# Mutational analysis of a minibinder against the bacterial heat shock protein HspQ

Target sequence (HspQ): MFAPGQLIQHLRFGYRGVIMDVDPTFQLTDEWYEQVARSRPPRDKPWYHVLVHDSDAITYVAERNLASDPSQEPIRHPVLSQFFDEFRDGRYCSSRSIN

Starting binder sequence: LNGIEVFFKNRKVELVDGSIFEITEEEVENVVESALRFFKRLYPGVDVSDYSVDLDLKNPELRFDGEDYVPVKAALRNKRTGRIDASFLFEIVR

The binder's first helix lies across target Met20, Leu28, Trp32, His49, Tyr60 and Phe83, with binder Arg41 forming salt bridges to target Asp21 and Asp23. Binder strand 6 pairs with the backbone of target Ile58, while a binder loop meets target Arg12 and Phe13.

All structures and binding effects described here come from calculation, not experiment. Each mutant is compared with the template, the best design up to that point, and every mutation is in the binder.

## 1. Y69R

Loop residue Tyr69 rests against target Arg12 and Phe13 and hydrogen-bonds to target Ser39. Replacing it with arginine is predicted to destabilize the complex. Those contacts disappear and Arg69 sits near target Arg12, so lost aromatic packing and charge repulsion probably both contribute.

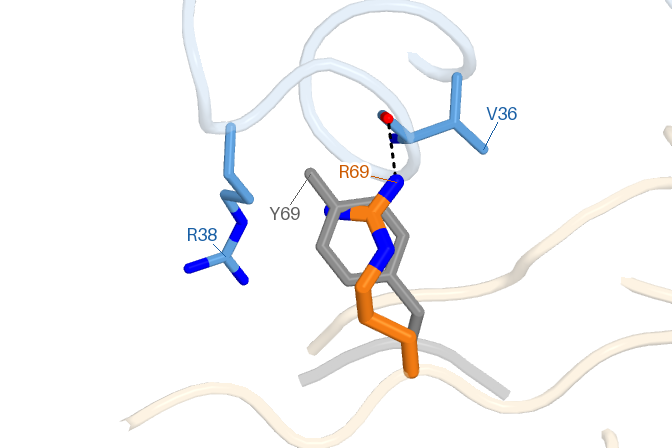
Y69R near target Val36 and Arg38, with the old binder overlaid on the new pose (old side chain gray, new orange, target blue). In every panel, a dashed line is a polar contact in that particular model; the discussion ignores those that don't recur across predictions.

## 2. D65F

Phenylalanine replaces loop residue Asp65, which forms a salt bridge with target Arg12. Predicted binding is about the same. Phe65 only grazes that arginine, suggesting that the bridge contributes little, as is common for exposed ion pairs.

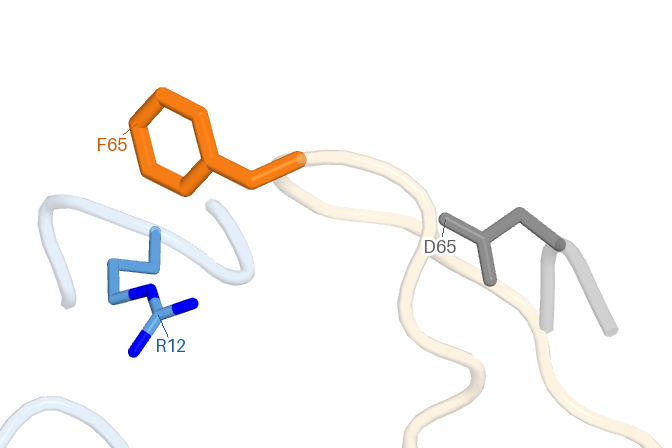
D65F beside target Arg12, with the old binder overlaid on the new pose.

## 3. S87R

Ser87 in strand 6, here changed to arginine, touches and hydrogen-bonds to target Asp56 and pairs with the backbone of target Ile58. The modelled interface deteriorates sharply. Arg87 keeps the backbone pairing and forms a salt bridge with target Asp56, but binder Lys73 loses its own. The larger side chain apparently displaces an existing partner.

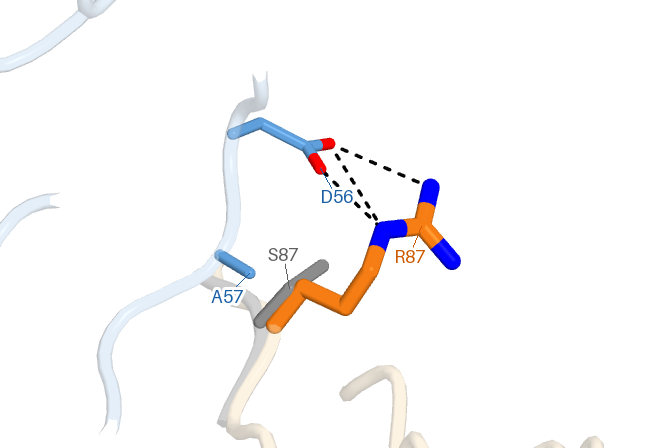
S87R with target Asp56 and Ala57.

## 4. V31Q and L89F

Helix residue Val31 contacts target Trp32, while strand residue Leu89 touches target Thr59 and pairs with the backbone of target Ile58. The double mutant is strongly disfavored by the calculation. Gln31 only brushes target Trp32 and Gln35, whereas Phe89 adds contact with target Ala57 and a backbone hydrogen bond to target Thr59. Lost hydrophobic packing on the tryptophan is a plausible cause, though neither mutation is tested alone.

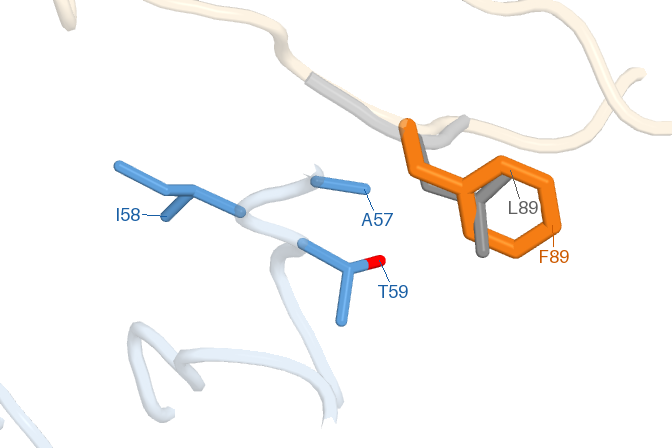
L89F with target Ala57, Ile58 and Thr59.

## 5. E61S

Loop residue Glu61, which scarcely reaches target Ser55, becomes serine. The calculation is essentially indifferent. Ser61 makes no lasting target contact, consistent with a peripheral position, although binder Tyr69 gains a hydrogen bond to target Arg12.

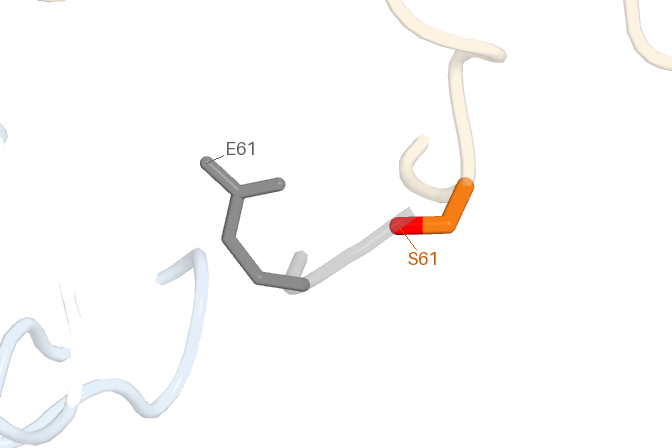
E61S, with the old binder overlaid on the new pose and no target residue close enough to draw.

## 6. Y69R and F90E

Charged residues replace Tyr69, which contacts target Arg12, Phe13 and Ser39, and strand residue Phe90, which lies against target Trp32. This mutant is predicted to bind far worse. Arg69 hydrogen-bonds to the backbone of target Val36 and Glu90 to target Trp32, while the helix loses some packing on target Leu28 and Trp32. Because Y69R alone costs less, glutamate seems a poor substitute for the ring at position 90.

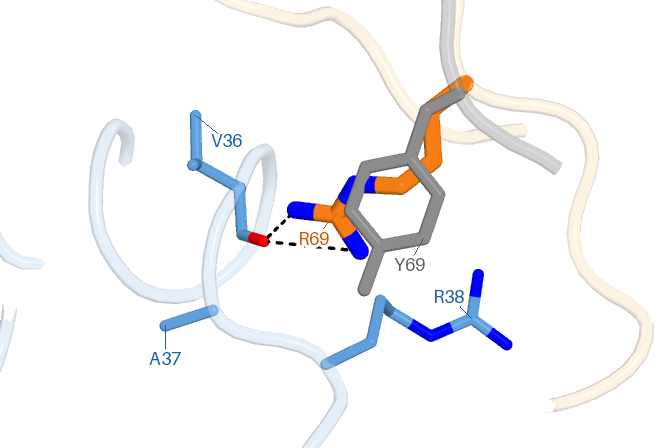
Y69R near target Val36, Ala37 and Arg38, with the old binder overlaid on the new pose.

## 7. L42M

Helix residue Leu42, which sits against target Met20 and Phe83, becomes methionine. The mutation is predicted to stabilize the complex. Met42 keeps both contacts and also reaches target Ile58, probably because its flexible, unbranched chain fits this hydrophobic patch more closely. Binder Arg41 gains a hydrogen bond to the backbone of target Val22, and binder Glu67 a salt bridge to target Arg38. This mutant becomes the template.

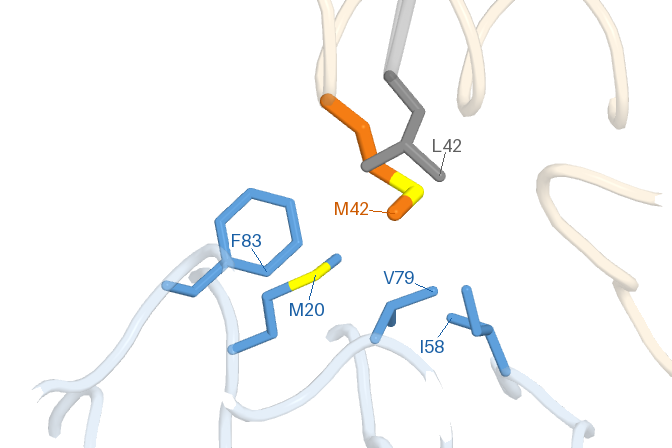
L42M among target Met20, Ile58, Val79 and Phe83.

## 8. F38L and E91N

Helix residue Phe38 contacts target Leu28, His49 and Tyr60, and strand residue Glu91 touches target Phe13. With both replaced, the modelled interface improves. Leu38 retains target Leu28 and Tyr60, binder Arg41 settles against target His49, and Asn91 stays on target Phe13. A smaller side chain may seat the helix better, or a neutral one may better suit the target's aromatic ring, but the effects cannot be separated. Both mutations join the template.

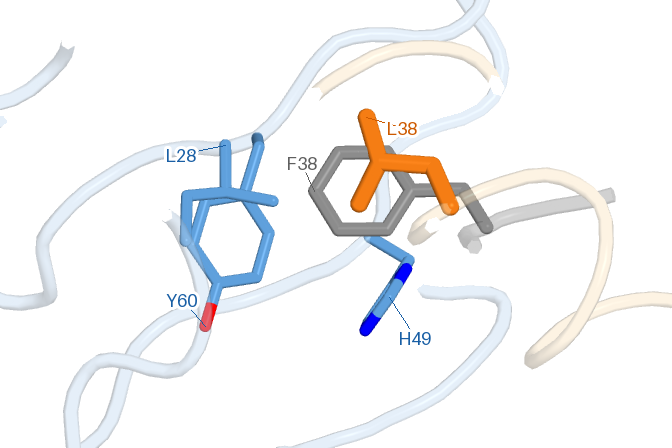
F38L with target Leu28, His49 and Tyr60.

## 9. R37I

Isoleucine replaces helix residue Arg37, which touches target Leu28 and hydrogen-bonds to the backbone of target Gln27. Predicted stability hardly changes. Ile37 keeps only the packing, so the hydrogen bond appears dispensable.

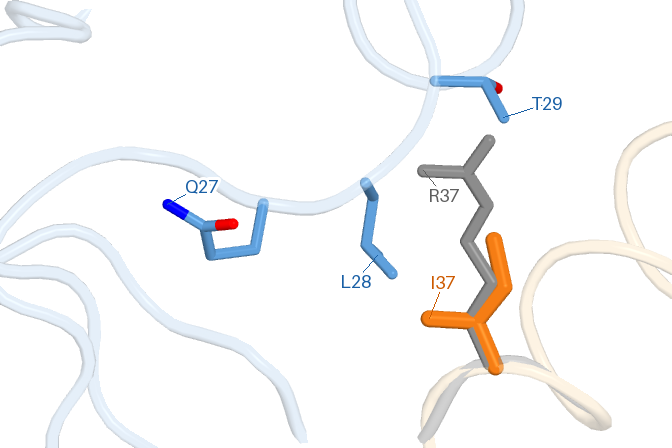
R37I with target Gln27, Leu28 and Thr29.

## 10. E67R and L76V

In the current template, neither loop residue Glu67 nor Leu76 in strand 5 consistently contacts the target. The double mutant is predicted to bind about equally well. Val76 still makes no steady contact, and Arg67 approaches target Arg38, a pairing of like charges that solvent may screen.

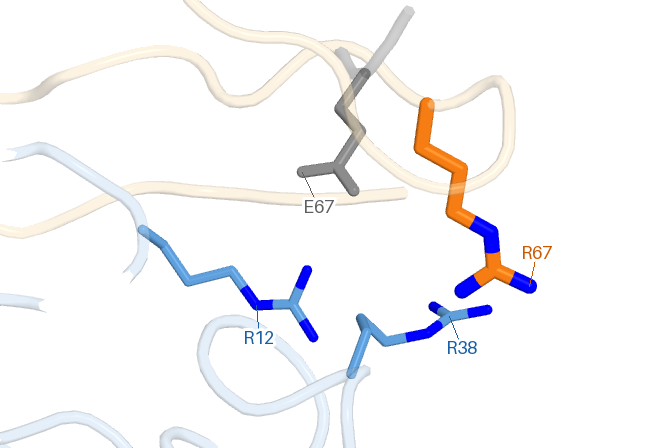
E67R with target Arg12 and Arg38.

## 11. M42F

Met42, nestled among target Met20, Ile58, Val79 and Phe83, becomes phenylalanine. The calculation strongly disfavors the change. Phe42 trades target Ile58 and Val79 for target Asp21 and His49, while binder Asn30, Ser34 and Leu38 each lose packing. The rigid ring probably shifts the helix at a site that accommodates leucine and prefers methionine.

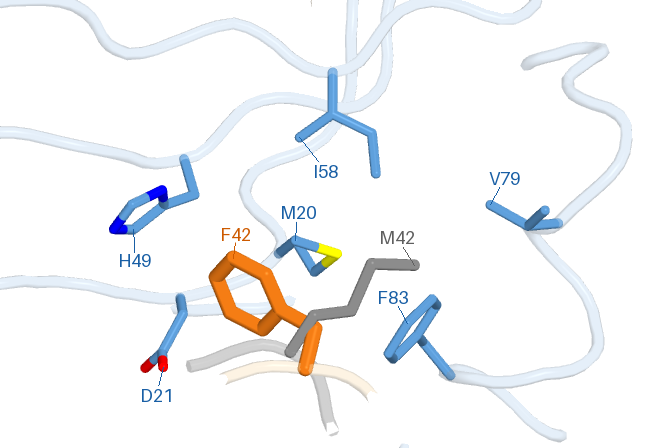
M42F among target Met20, Asp21, His49, Ile58, Val79 and Phe83.

## 12. F88Y and V93M

Strand residue Phe88 lies on target Ile58, while loop residue Val93 touches target Arg38 and shares a backbone hydrogen bond with target Gln35. Mutating both leaves the modelled interface about as favorable. Tyr88 and Met93 reproduce these contacts, presumably because the ring is retained and backbone bonding depends little on the side chain.

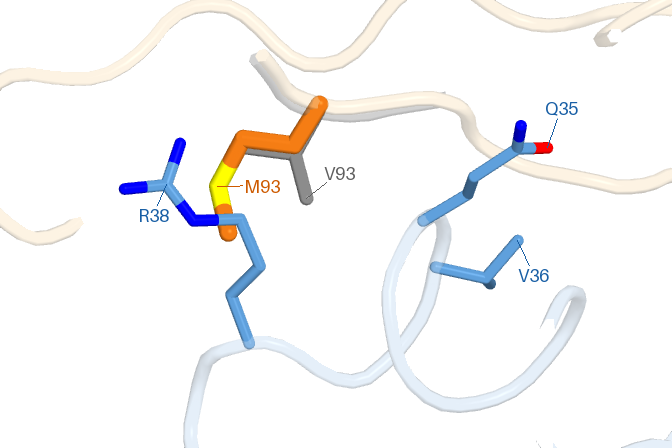
V93M with target Gln35, Val36 and Arg38.

## 13. F21Y

Phe21 in strand 3 has no persistent target contact. Its replacement by tyrosine is roughly neutral in the calculation. Tyr21 also stays off the interface, which likely explains the result.

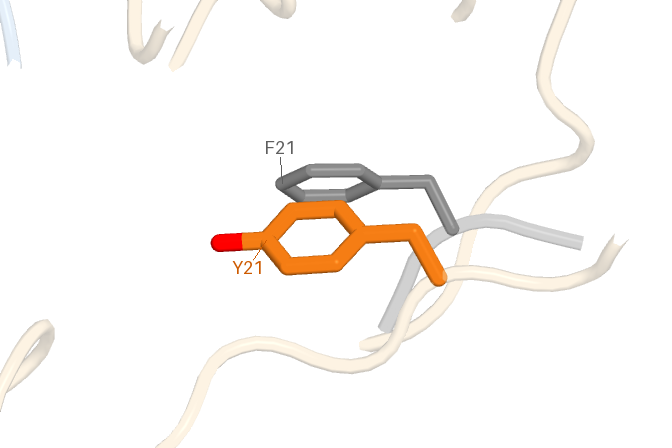
F21Y, with no target residue close enough to draw.

## 14. L38H and S87A

Leu38 rests on target Leu28 and Tyr60, and Ser87 hydrogen-bonds to target Asp56 and the backbone of target Ile58. Together, the mutations are predicted to destabilize the complex severely. No reliable binding arrangement emerges, so new contacts cannot be assigned. Histidine adds polarity at a hydrophobic contact and alanine removes a hydroxyl; either or both could be responsible.

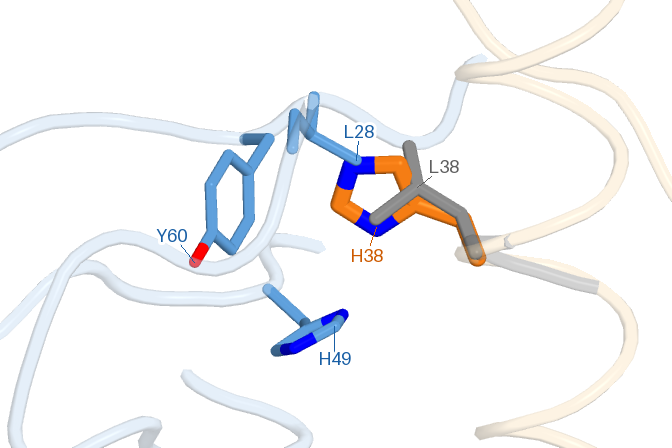
L38H near target Leu28, His49 and Tyr60, with the mutant overlaid on the template's pose.

## 15. V16P

Proline replaces Val16, a loop residue that does not steadily engage the target. Predicted binding stays much the same. Pro16 is likewise uninvolved, and the loop seems to tolerate its restricted backbone.

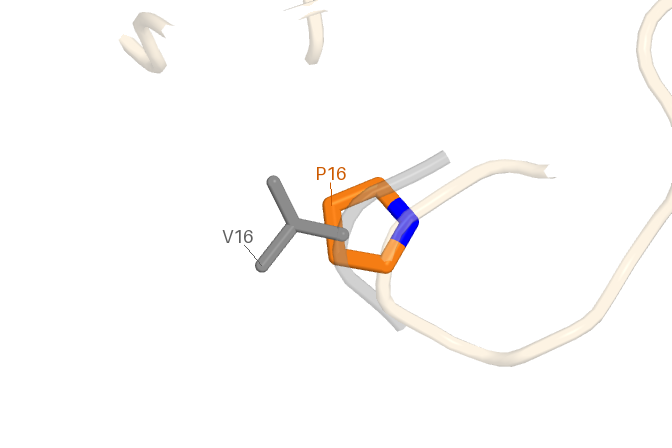
V16P, with no target residue near enough to show.

## 16. S34W

Helix residue Ser34, which touches target Leu28 and Trp32, becomes tryptophan. The calculation shows no clear preference. Trp34 hydrogen-bonds to target Thr29 and spreads over target Glu31, Trp32, Gln35 and Val36, but leaves target Leu28. Binder Asn30 also loses target Gln35, and binder Tyr69 its hydrogen bond to target Arg12, so gains and losses may cancel.

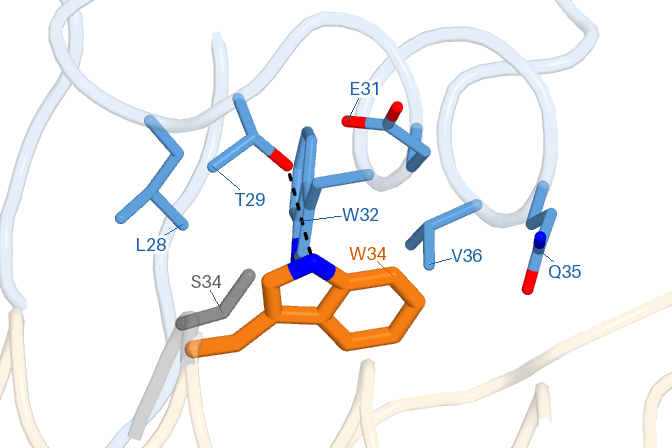
S34W with target Leu28, Thr29, Glu31, Trp32, Gln35 and Val36.

## 17. A86L and F90Y

In strand 6, Ala86 just reaches target Ile58, and Phe90 lies against target Trp32. With both enlarged, the modelled interface deteriorates greatly. Leu86 contacts target Ile58 and Val79, and Tyr90 stays on the tryptophan, but binder Ser34, Leu38 and Arg41 lose contacts with target Leu28, Tyr60 and Val22, respectively. Added bulk on the strand may dislodge the helix, although neither mutation can be singled out.

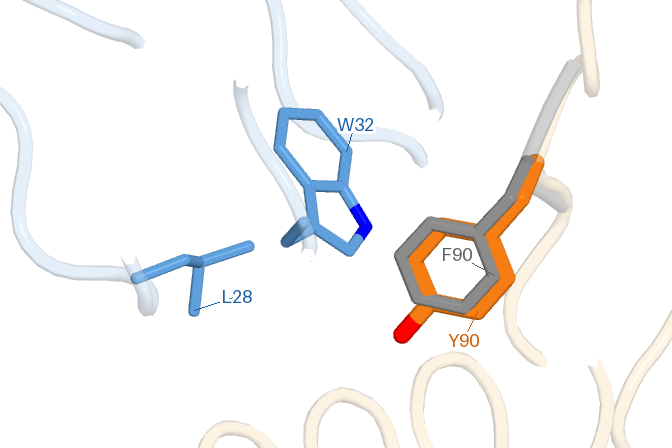
F90Y with target Leu28 and Trp32.

## The final design and what the target favors

The best design is mutant 8, which carries F38L, L42M and E91N and is predicted to bind far better than the starting binder.

Final binder sequence: LNGIEVFFKNRKVELVDGSIFEITEEEVENVVESALRLFKRMYPGVDVSDYSVDLDLKNPELRFDGEDYVPVKAALRNKRTGRIDASFLFNIVR

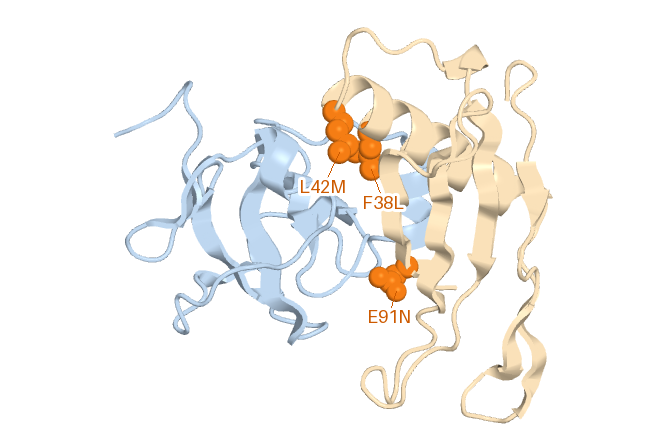
The final complex, with the target pale blue, the binder pale orange and side chains that differ from the start as orange spheres.

The predictions favor a helix with moderately sized hydrophobic side chains. Flexible Met42 suits the patch formed by target Met20, Ile58, Val79 and Phe83. Leu38 covers target Leu28 and Tyr60, with a benefit seen only alongside Asn91. The favored designs also keep nonpolar Val31 and Phe90 against target Trp32, and aromatic Tyr69 against target Phe13.

Polar contacts frame this packing. Binder Arg41 bridges target Asp21 and Asp23, small Ser87 shares target Asp56 with binder Lys73, and strand 6 pairs with the backbone of target Ile58.

The predictions argue against phenylalanine at binder position 42 and arginine at 69 or 87. With less certainty, since the evidence comes from double mutants, they also disfavor polar residues at 31, 38 or 90 and combined extra bulk at 86 and 90. Additional contacts bring no predicted gain by themselves, especially when they displace existing ones.